The surface that the binder covered on its target, a DUF4365 domain-containing protein from Pricia antarctica, was a patch of strands, helices and loops, with a largely nonpolar middle and charged residues around it. A 75-residue minibinder lay across this patch along its first helix. The structures and binding effects described here, however plausible, were computed and never measured.

Target sequence: MGNFKELDTTKLGEYAESLVVEYLIEVGYNIATWQVDASHPFDILATKTNHYADMFIVEVKAKAHRWKYPDTGFDLDDFEKYVGMSIPVKIFFVDPEKGKMYGNTLDNLIQKREVYHKGEKIEYPIFTKAKEGDSRYKAKVFFPLEAMLPIADLREDEIKKLKSMTSSNHSKKYKTSA

Starting binder sequence: GLTRERRESRERGALYLDLLNLEERLEAAIKAYLAGDPSVTPEEIEELERQIEEVKRKLGLPPSKGSAFEKALRQ

Structure prediction before any mutation:
């Protein structure tokens, strides 16, 4: 059984997407997964059949929330792409540590919020900077967990599979040089 | 083992997604109506508002504080 050692970041993302797509189909959405334009293919477009304008882009982030702060997020490059889109974007976090998928529309996530954590006030969203000369420290945006709607619980086998893929991804570290 | 509880959790998630979709449709309909789009009627907007309140009720969320449509018409 070496499957988890053969998986990489792409496989983790594809599996997480499959979990969200299966959920959306189960609850009545139609899914299209093909290219929206030639410059960058979209993975998932969702709509309901009985409404003319119910269309949104589905973005899936396979990751746990941060340990130190009550939040989660993704790369700033992705954020900048999403805010430029002309149809609504919904962000789904597939979080094996919480055993849940949760999320919200991008427009709701970007609303300013103040969260108190361990006696400190934290203002969201948080934008971080990349570390110069180190591609592992990309700029990111973070949103508070309180802004997330609960979407679905994950099964134990799904959690185990996600965790096994996350561990495998750590083997792709690069040395830093200054 | 927990098929009933799992279905209930997933159905609740679907209600949250429905609410998000309805709120976006309401905003777009109000904007279109105020811009003079003849394909959008006050009755359709009010129906969207009723659907939002029903979904909120099913989720156990507090009802809206008045009509977004009525507020938009005042300005």
């Amino acid at each position: 059984m070496g499957n988890f050692k053969e998986l990489d970041t792409t496989k983790l993302g594809e599996y997480a997407e499959s979990l969200v797509v299966e959920y959306l189909i189960e609850v009545g959405y139609n899914i299209a997964t093909w290219q929206v334009d030639a410059s960058h293919p979209f993975d998932i477009l969702a709509t309901k059949t009985n409404h003319y304008a119910d269309m949104f882009i589905v973005e899936v982030k396979a990751k746990a929330h941060r340990w130190k702060y009550p939040d989660t997020g993704f790369d700033l490059d992705d954020f900048e792409k999403y805010v430029g889109m002309s149809i609504p974007v919904k962000i789904f976090f597939v979080d094996p540590e919480k055993g849940k998928m949760y999320g919200n529309t991008l427009d709701n996530l970007i609303q300013k919020r103040e969260v108190y954590h361990k006696g400190e006030k934290i203002e969201y969203p948080i934008f971080t900077k990349a570390k110069e000369g180190d591609s592992r420290y990309k700029a990111k945006v973070f949103f508070p967990l309180e802004a997330m709607l609960p979407i679905a619980d994950l099964r134990e086998d799904e959690i185990k599979k996600l965790k096994s893929m996350t561990s495998s991804n750590h083997s792709k570290k690069y040395k830093t040089s200054a | 083992g927990l098929t009933r509880e799992r279905r209930e959790s997933r159905e609740r998630g679907a209600l949250y997604l429905d609410l998000l979709n309805l709120e976006e449709r309401l905003e777009a309909a109000i904007k279109a109506y105020l811009a003079g789009d003849p394909s959008v009627t006050p009755e359709e907007i009010e129906e969207l508002e009723r659907q939002i309140e029903e979904v909120k009720r099913k989720l156990g969320l507090p009802p809206s504080k008045g009509s977004a449509f009525e507020k938009a018409l005042r300005q």

At the start, binder A14, Y16, L17 and L20 covered the middle of the patch, and N21 hydrogen-bonded to target Y29 and K90. Binder R6, R10, D18 and R25 formed salt bridges with target E158, E26, K48 and D54, respectively. Each step mutated the reference, meaning the best design so far, and was compared with it.

## Step 1: R25K

Computed for R25K: essentially unaltered binding to the target. Binder R25 had rested against target H51 and D54, with a hydrogen bond to the histidine. Lysine kept only the D54 salt bridge, while binder E24 gained one with target K90. The H51 contact appeared dispensable, and the starting design remained the reference.

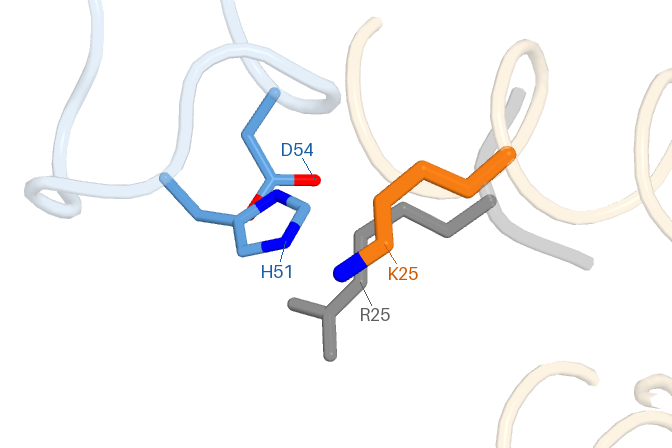
Binder mutation R25K, with the old side chain in gray, the new one in orange, and target H51 and D54 in blue. Dashes in these pictures mark polar contacts in a single prediction; the text goes by what most predictions agree on, which may be fewer bonds.

## Step 2: R10V

With R10V, predicted binding deteriorated sharply relative to the reference. Valine still touched target Y23 and E26, but the E26 salt bridge, the contact with target A152 and the hydrogen bond from the binder's backbone to Y23 disappeared. A short, branched side chain probably lacked both the reach and the charge for this site. The mutation was dropped.

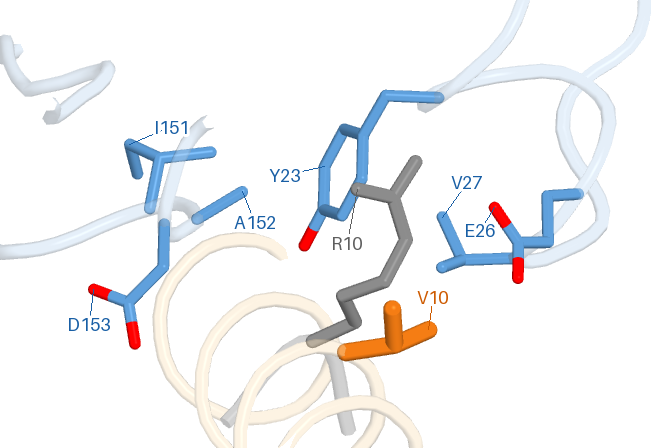
Binder R10V beside target Y23, E26, V27 and A152.

## Step 3: R25S

Adding R25S to the binder was expected to make little difference to binding. Serine only grazed target D54, giving up the salt bridge and the contacts with target H51. Either this edge position contributed little, or the salt bridge that again appeared between binder E24 and target K90 compensated. R25 stayed.

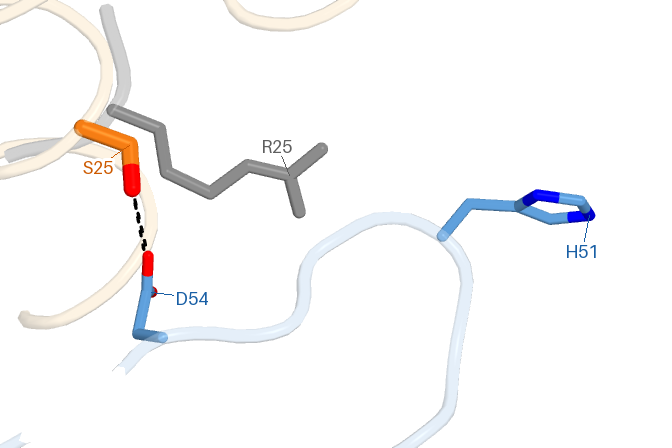
Binder R25S with target H51 and D54.

## Step 4: R10W

Relative to the reference, R10W gave a poorer predicted binder. Tryptophan preserved the contacts with target Y23, E26 and A152 and the backbone hydrogen bond to Y23, but could not form the E26 salt bridge. Bulk seemed to replace part of what arginine supplied, since the penalty was smaller than with valine. R10 was retained.

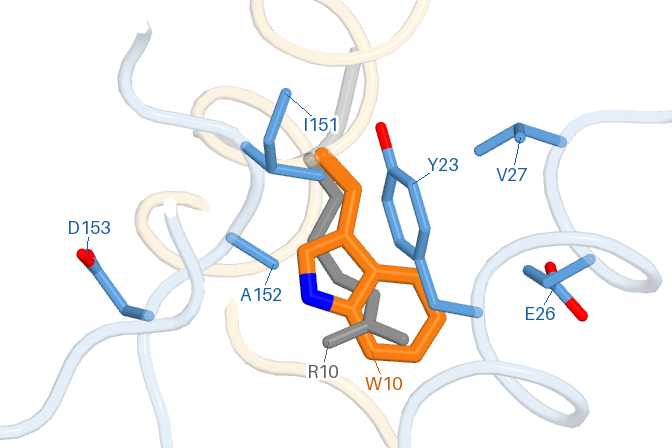
Binder R10W among target Y23, E26, A152 and D153.

## Step 5: G13L/R25K

The computed result for G13L/R25K was much weaker binding. Binder G13 had made only glancing contact, whereas leucine pressed against target Y23, V27 and I151, and the backbones of binder R10 and A14 lost their hydrogen bonds to Y23. Binder K25 kept the salt bridge to target D54.

Because R25K alone had been neutral, G13L was the likely cause, perhaps by wedging the helix away from the target. The pair was discarded.

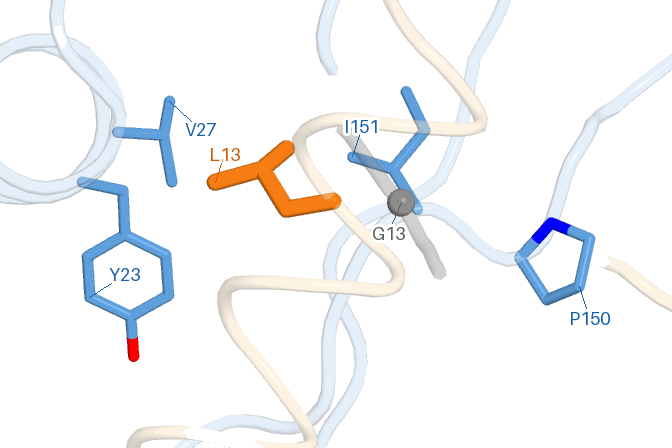
Binder G13L facing target Y23, V27, P150 and I151.

## Step 6: R6Q

With R6Q, modelled binding improved on the reference. Binder R6 had formed a salt bridge with target E158 and bonded to the backbone of target D153, but it also sat close to the positive target R155. Glutamine stayed against R155 and hydrogen-bonded to the backbone of target L154. Binder L2 and S9 gained contacts with R155 and D153, respectively.

Relief of charge repulsion, together with the new contacts, plausibly outweighed the lost salt bridge. R6Q was carried forward.

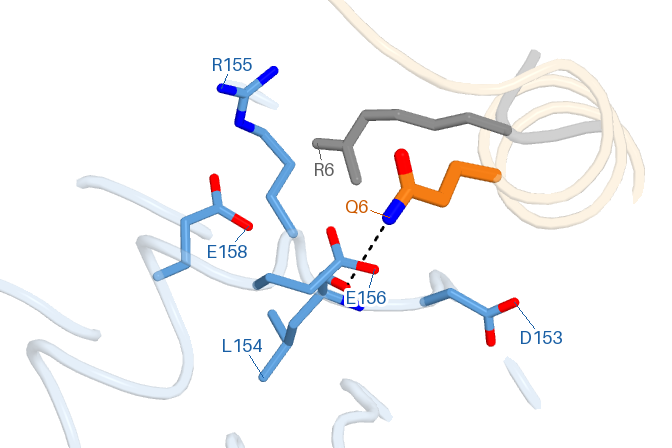
Binder R6Q near target D153, L154, R155 and E158.

## Step 7: A68P

Introducing A68P was expected to leave binding about the same. Position 68 lay in the binder's third helix, where neither alanine nor proline made lasting contact with the target. The reference did not change.

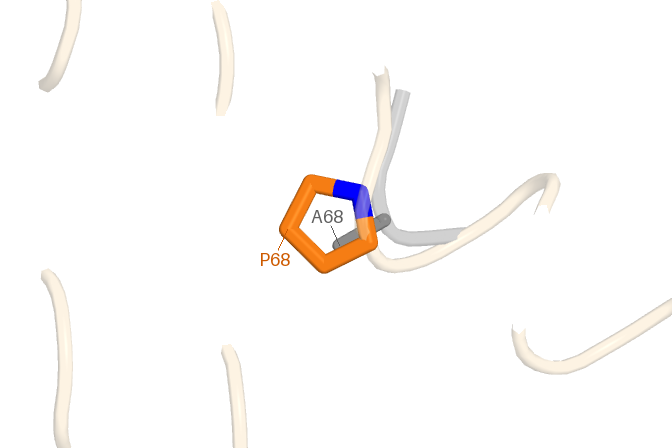
Binder A68P, with no target residue near enough to be drawn.

## Step 8: D18E/E24H

Against the reference, D18E/E24H produced a better predicted binder. Binder position 18 lost its salt bridge to target K48 and merely brushed target Y29. At binder position 24, histidine lay against target P88 as glutamate had, without placing a negative charge near target D107.

Removing that repulsion may have helped, although the mutations arrived together and neither could be credited alone. Both entered the reference.

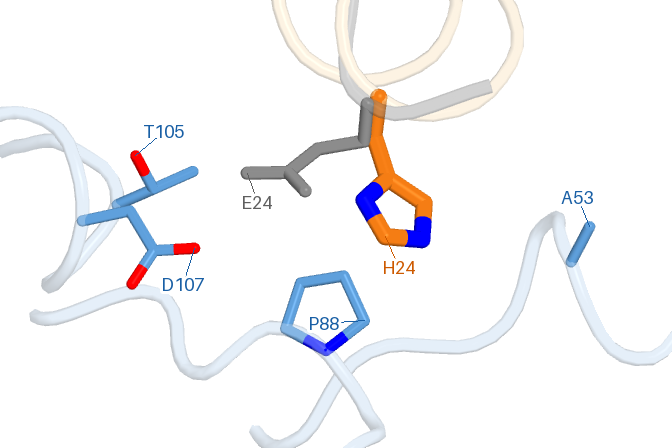
Binder E24H with target A53, P88, T105 and D107.

## Step 9: L17R

Computed for L17R: far weaker binding to the target. Binder L17 had nestled among target Y29, K90, F92 and I151 in the middle of the interface. The variant could not be placed reliably on the target, so its contacts were unknown. Burying a positive charge among mostly nonpolar groups, next to a lysine, was probably costly. L17 was kept.

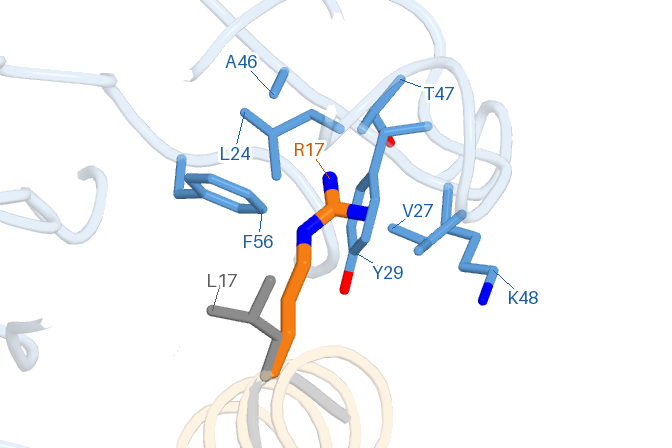
Binder L17R laid onto the earlier design's pose, with target L24, V27, Y29, K48 and F56.

## Step 10: R25K

When R25K was made in the updated reference, predicted binding persisted nearly unchanged. Arginine and lysine each leaned on target D54 and formed a salt bridge with it, so the exchange preserved the local chemistry. The reference kept arginine.

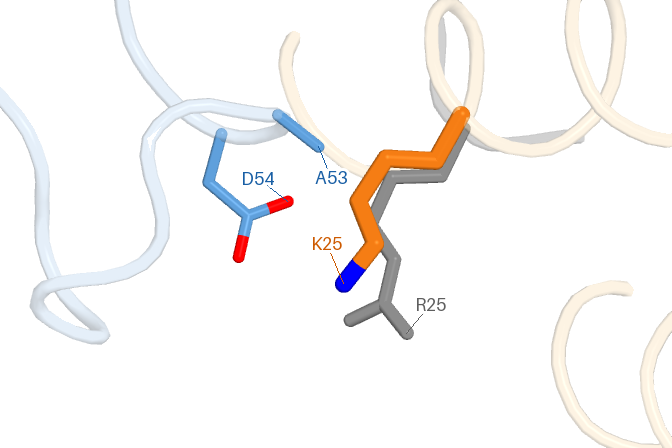
Binder R25K next to target A53 and D54.

## Step 11: L2Y

Adding L2Y to the binder was expected to make binding tighter. Binder L2, in the loop before the first helix, had touched only target R155. Tyrosine lay against both target R155 and E158 and hydrogen-bonded to each. Binder Q6 also gained contact with target D153, and binder R10 bonded to that residue's backbone.

A broad ring with a polar hydroxyl seemed to suit this charged rim better than a purely nonpolar side chain. L2Y joined the reference.

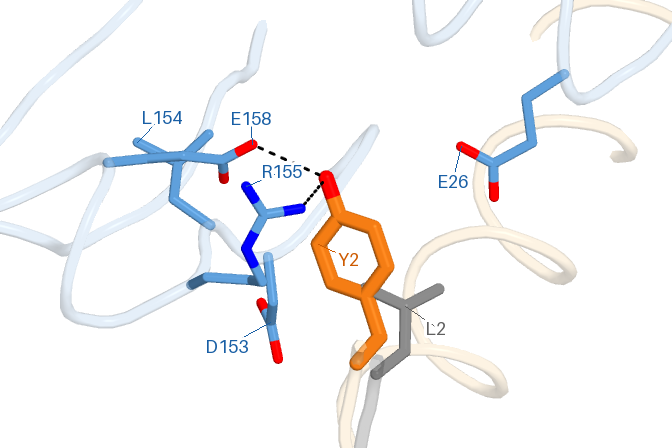
Binder L2Y with target D153, L154, R155 and E158.

## Step 12: R10K

Relative to the reference, R10K made the design a poorer binder in the prediction. Lysine kept the salt bridge to target E26 but lost the contact with target A152 and the bond to the backbone of target D153. Binder Y2 also lost its hydrogen bonds. Charge alone was apparently insufficient: arginine's longer, forked side chain could serve several partners at once. R10 remained.

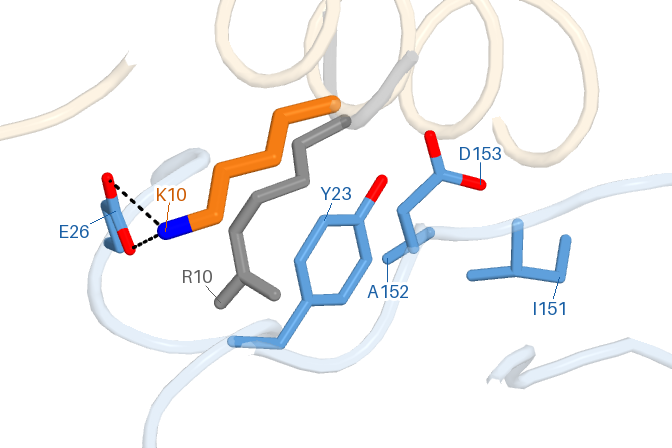
Binder R10K beside target Y23, E26, A152 and D153.

## Step 13: H24I

The computed result for H24I was practically unaltered binding. Isoleucine rested on target P88 just as histidine had. This suggested that the imidazole ring offered nothing special, and it fitted, without proving, the idea that losing glutamate's charge had helped earlier. H24 stayed in the reference.

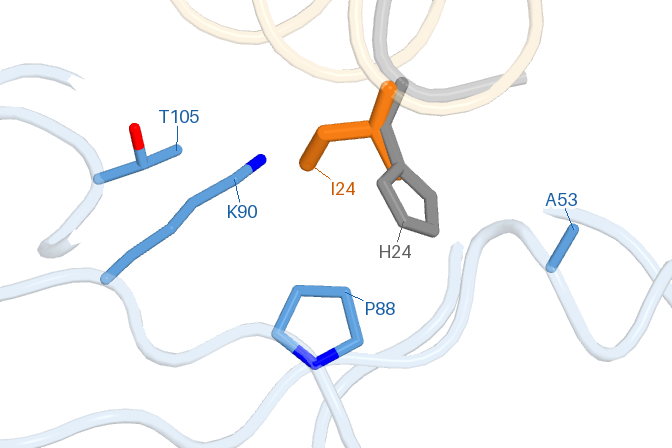
Binder H24I with target A53, P88, K90 and T105.

## Step 14: E18A

With E18A, modelled binding held at about the level of the reference. Glutamate and alanine both only skimmed target Y29, so trimming the side chain apparently removed little of value. E18 was retained.

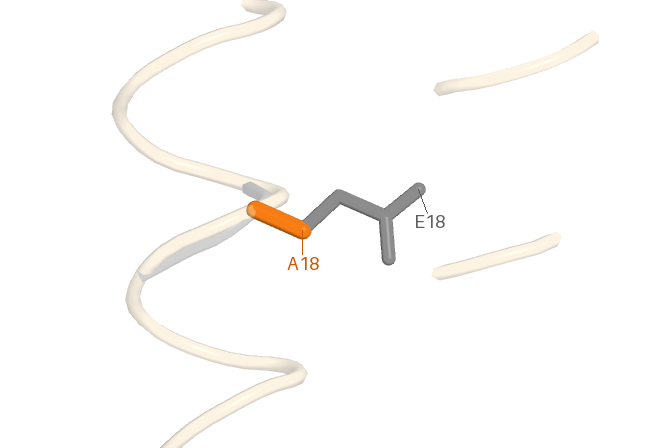
Binder E18A, with no target residue within drawing distance.

## Step 15: Q6N

Introducing Q6N was expected to weaken binding. Binder Q6 had lain against target D153 and bonded to the backbone of target L154, whereas asparagine scarcely reached either. Binder S9 and R10 each lost a hydrogen bond to D153 as well. The same amide on a chain one carbon shorter was probably unable to support this network, and glutamine was kept.

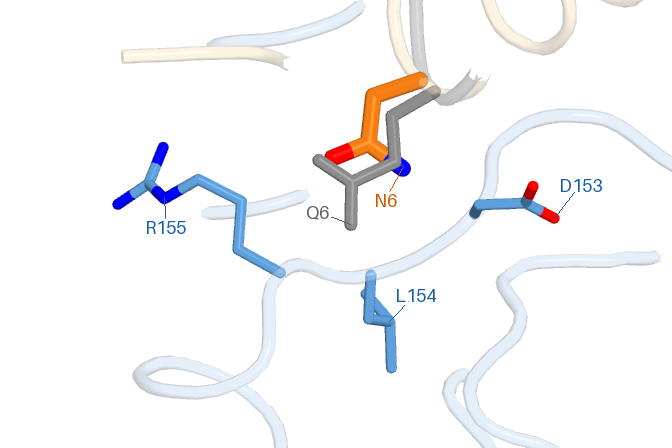
Binder Q6N near target D153, L154 and R155.

## Step 16: L20F

Compared with the reference, L20F gave a far poorer predicted binder. Binder L20 had fitted against target K90, N104, T105 and L149. Phenylalanine kept all but K90, which binder L17 also ceased to touch. The larger, rigid ring may have disturbed the central fit, though these modest changes did not fully explain so large a loss. The mutation was dropped.

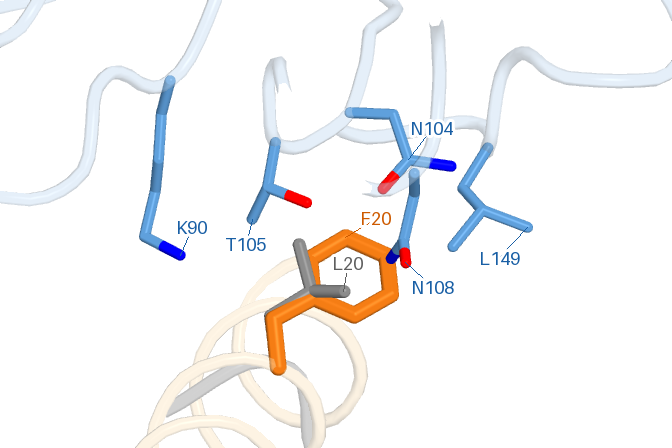
Binder L20F among target K90, N104, T105, N108 and L149.

## Step 17: Y2T/E18D

Computed for Y2T/E18D: weaker binding to the target. Threonine lost tyrosine's hold on target R155 and E158. Binder Q6 and S9 no longer rested against target D153, and Q6 lost its bond to target L154. Aspartate at binder position 18 restored the salt bridge to target K48.

The lost contacts pointed toward Y2T, but neither mutation was tested alone. The reference stood.

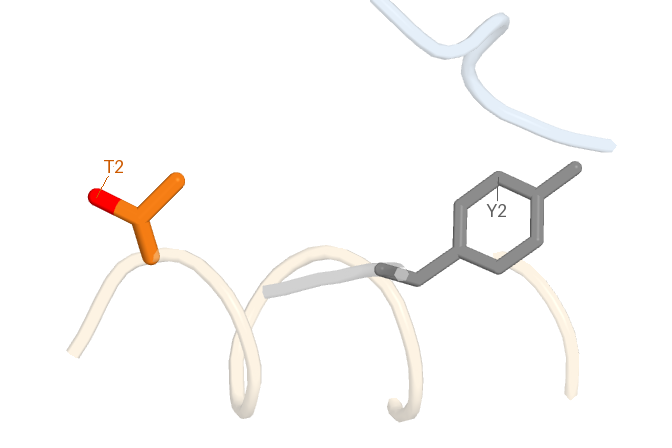
Binder Y2T, with the old binder laid onto the new pose and no target residue near enough to be drawn.

## The final design and what the target favored

The best design was L2Y/R6Q/D18E/E24H. It was predicted to bind far better than the starting binder, and its interface was modelled with confidence.

Final binder sequence: GYTREQRESRERGALYLELLNLEHRLEAAIKAYLAGDPSVTPEEIEELERQIEEVKRKLGLPPSKGSAFEKALRQ

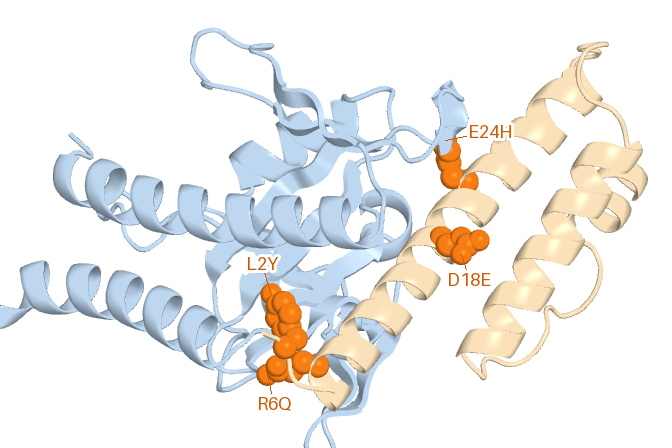
The whole final complex, with the target in pale blue, the binder in pale orange and the side chains of L2Y/R6Q/D18E/E24H as orange spheres.

In the middle of the interface, the predictions favored a close, nonpolar fit: leucine at binder positions 17 and 20, and glycine at 13, where the helix passed target Y23. Arginine at 17, phenylalanine at 20 and, by inference, leucine at 13 were the changes to avoid there. Binder A14, Y16 and N21 also held their contacts, but were never varied.

Toward the charged rim, the predictions favored side chains with reach and hydrogen-bonding groups. Arginine at binder position 10 spanned target E26 and D153, and neither bulk nor charge alone replaced it. Glutamine at 6 reached the target's backbone without setting a positive charge beside target R155, and tyrosine at 2 engaged both target R155 and E158.

Other positions were more forgiving. Binder position 18 accepted glutamate or alanine, 25 accepted arginine, lysine or serine, and 24 accepted histidine or isoleucine against target P88, with a negative charge near target D107 possibly best avoided.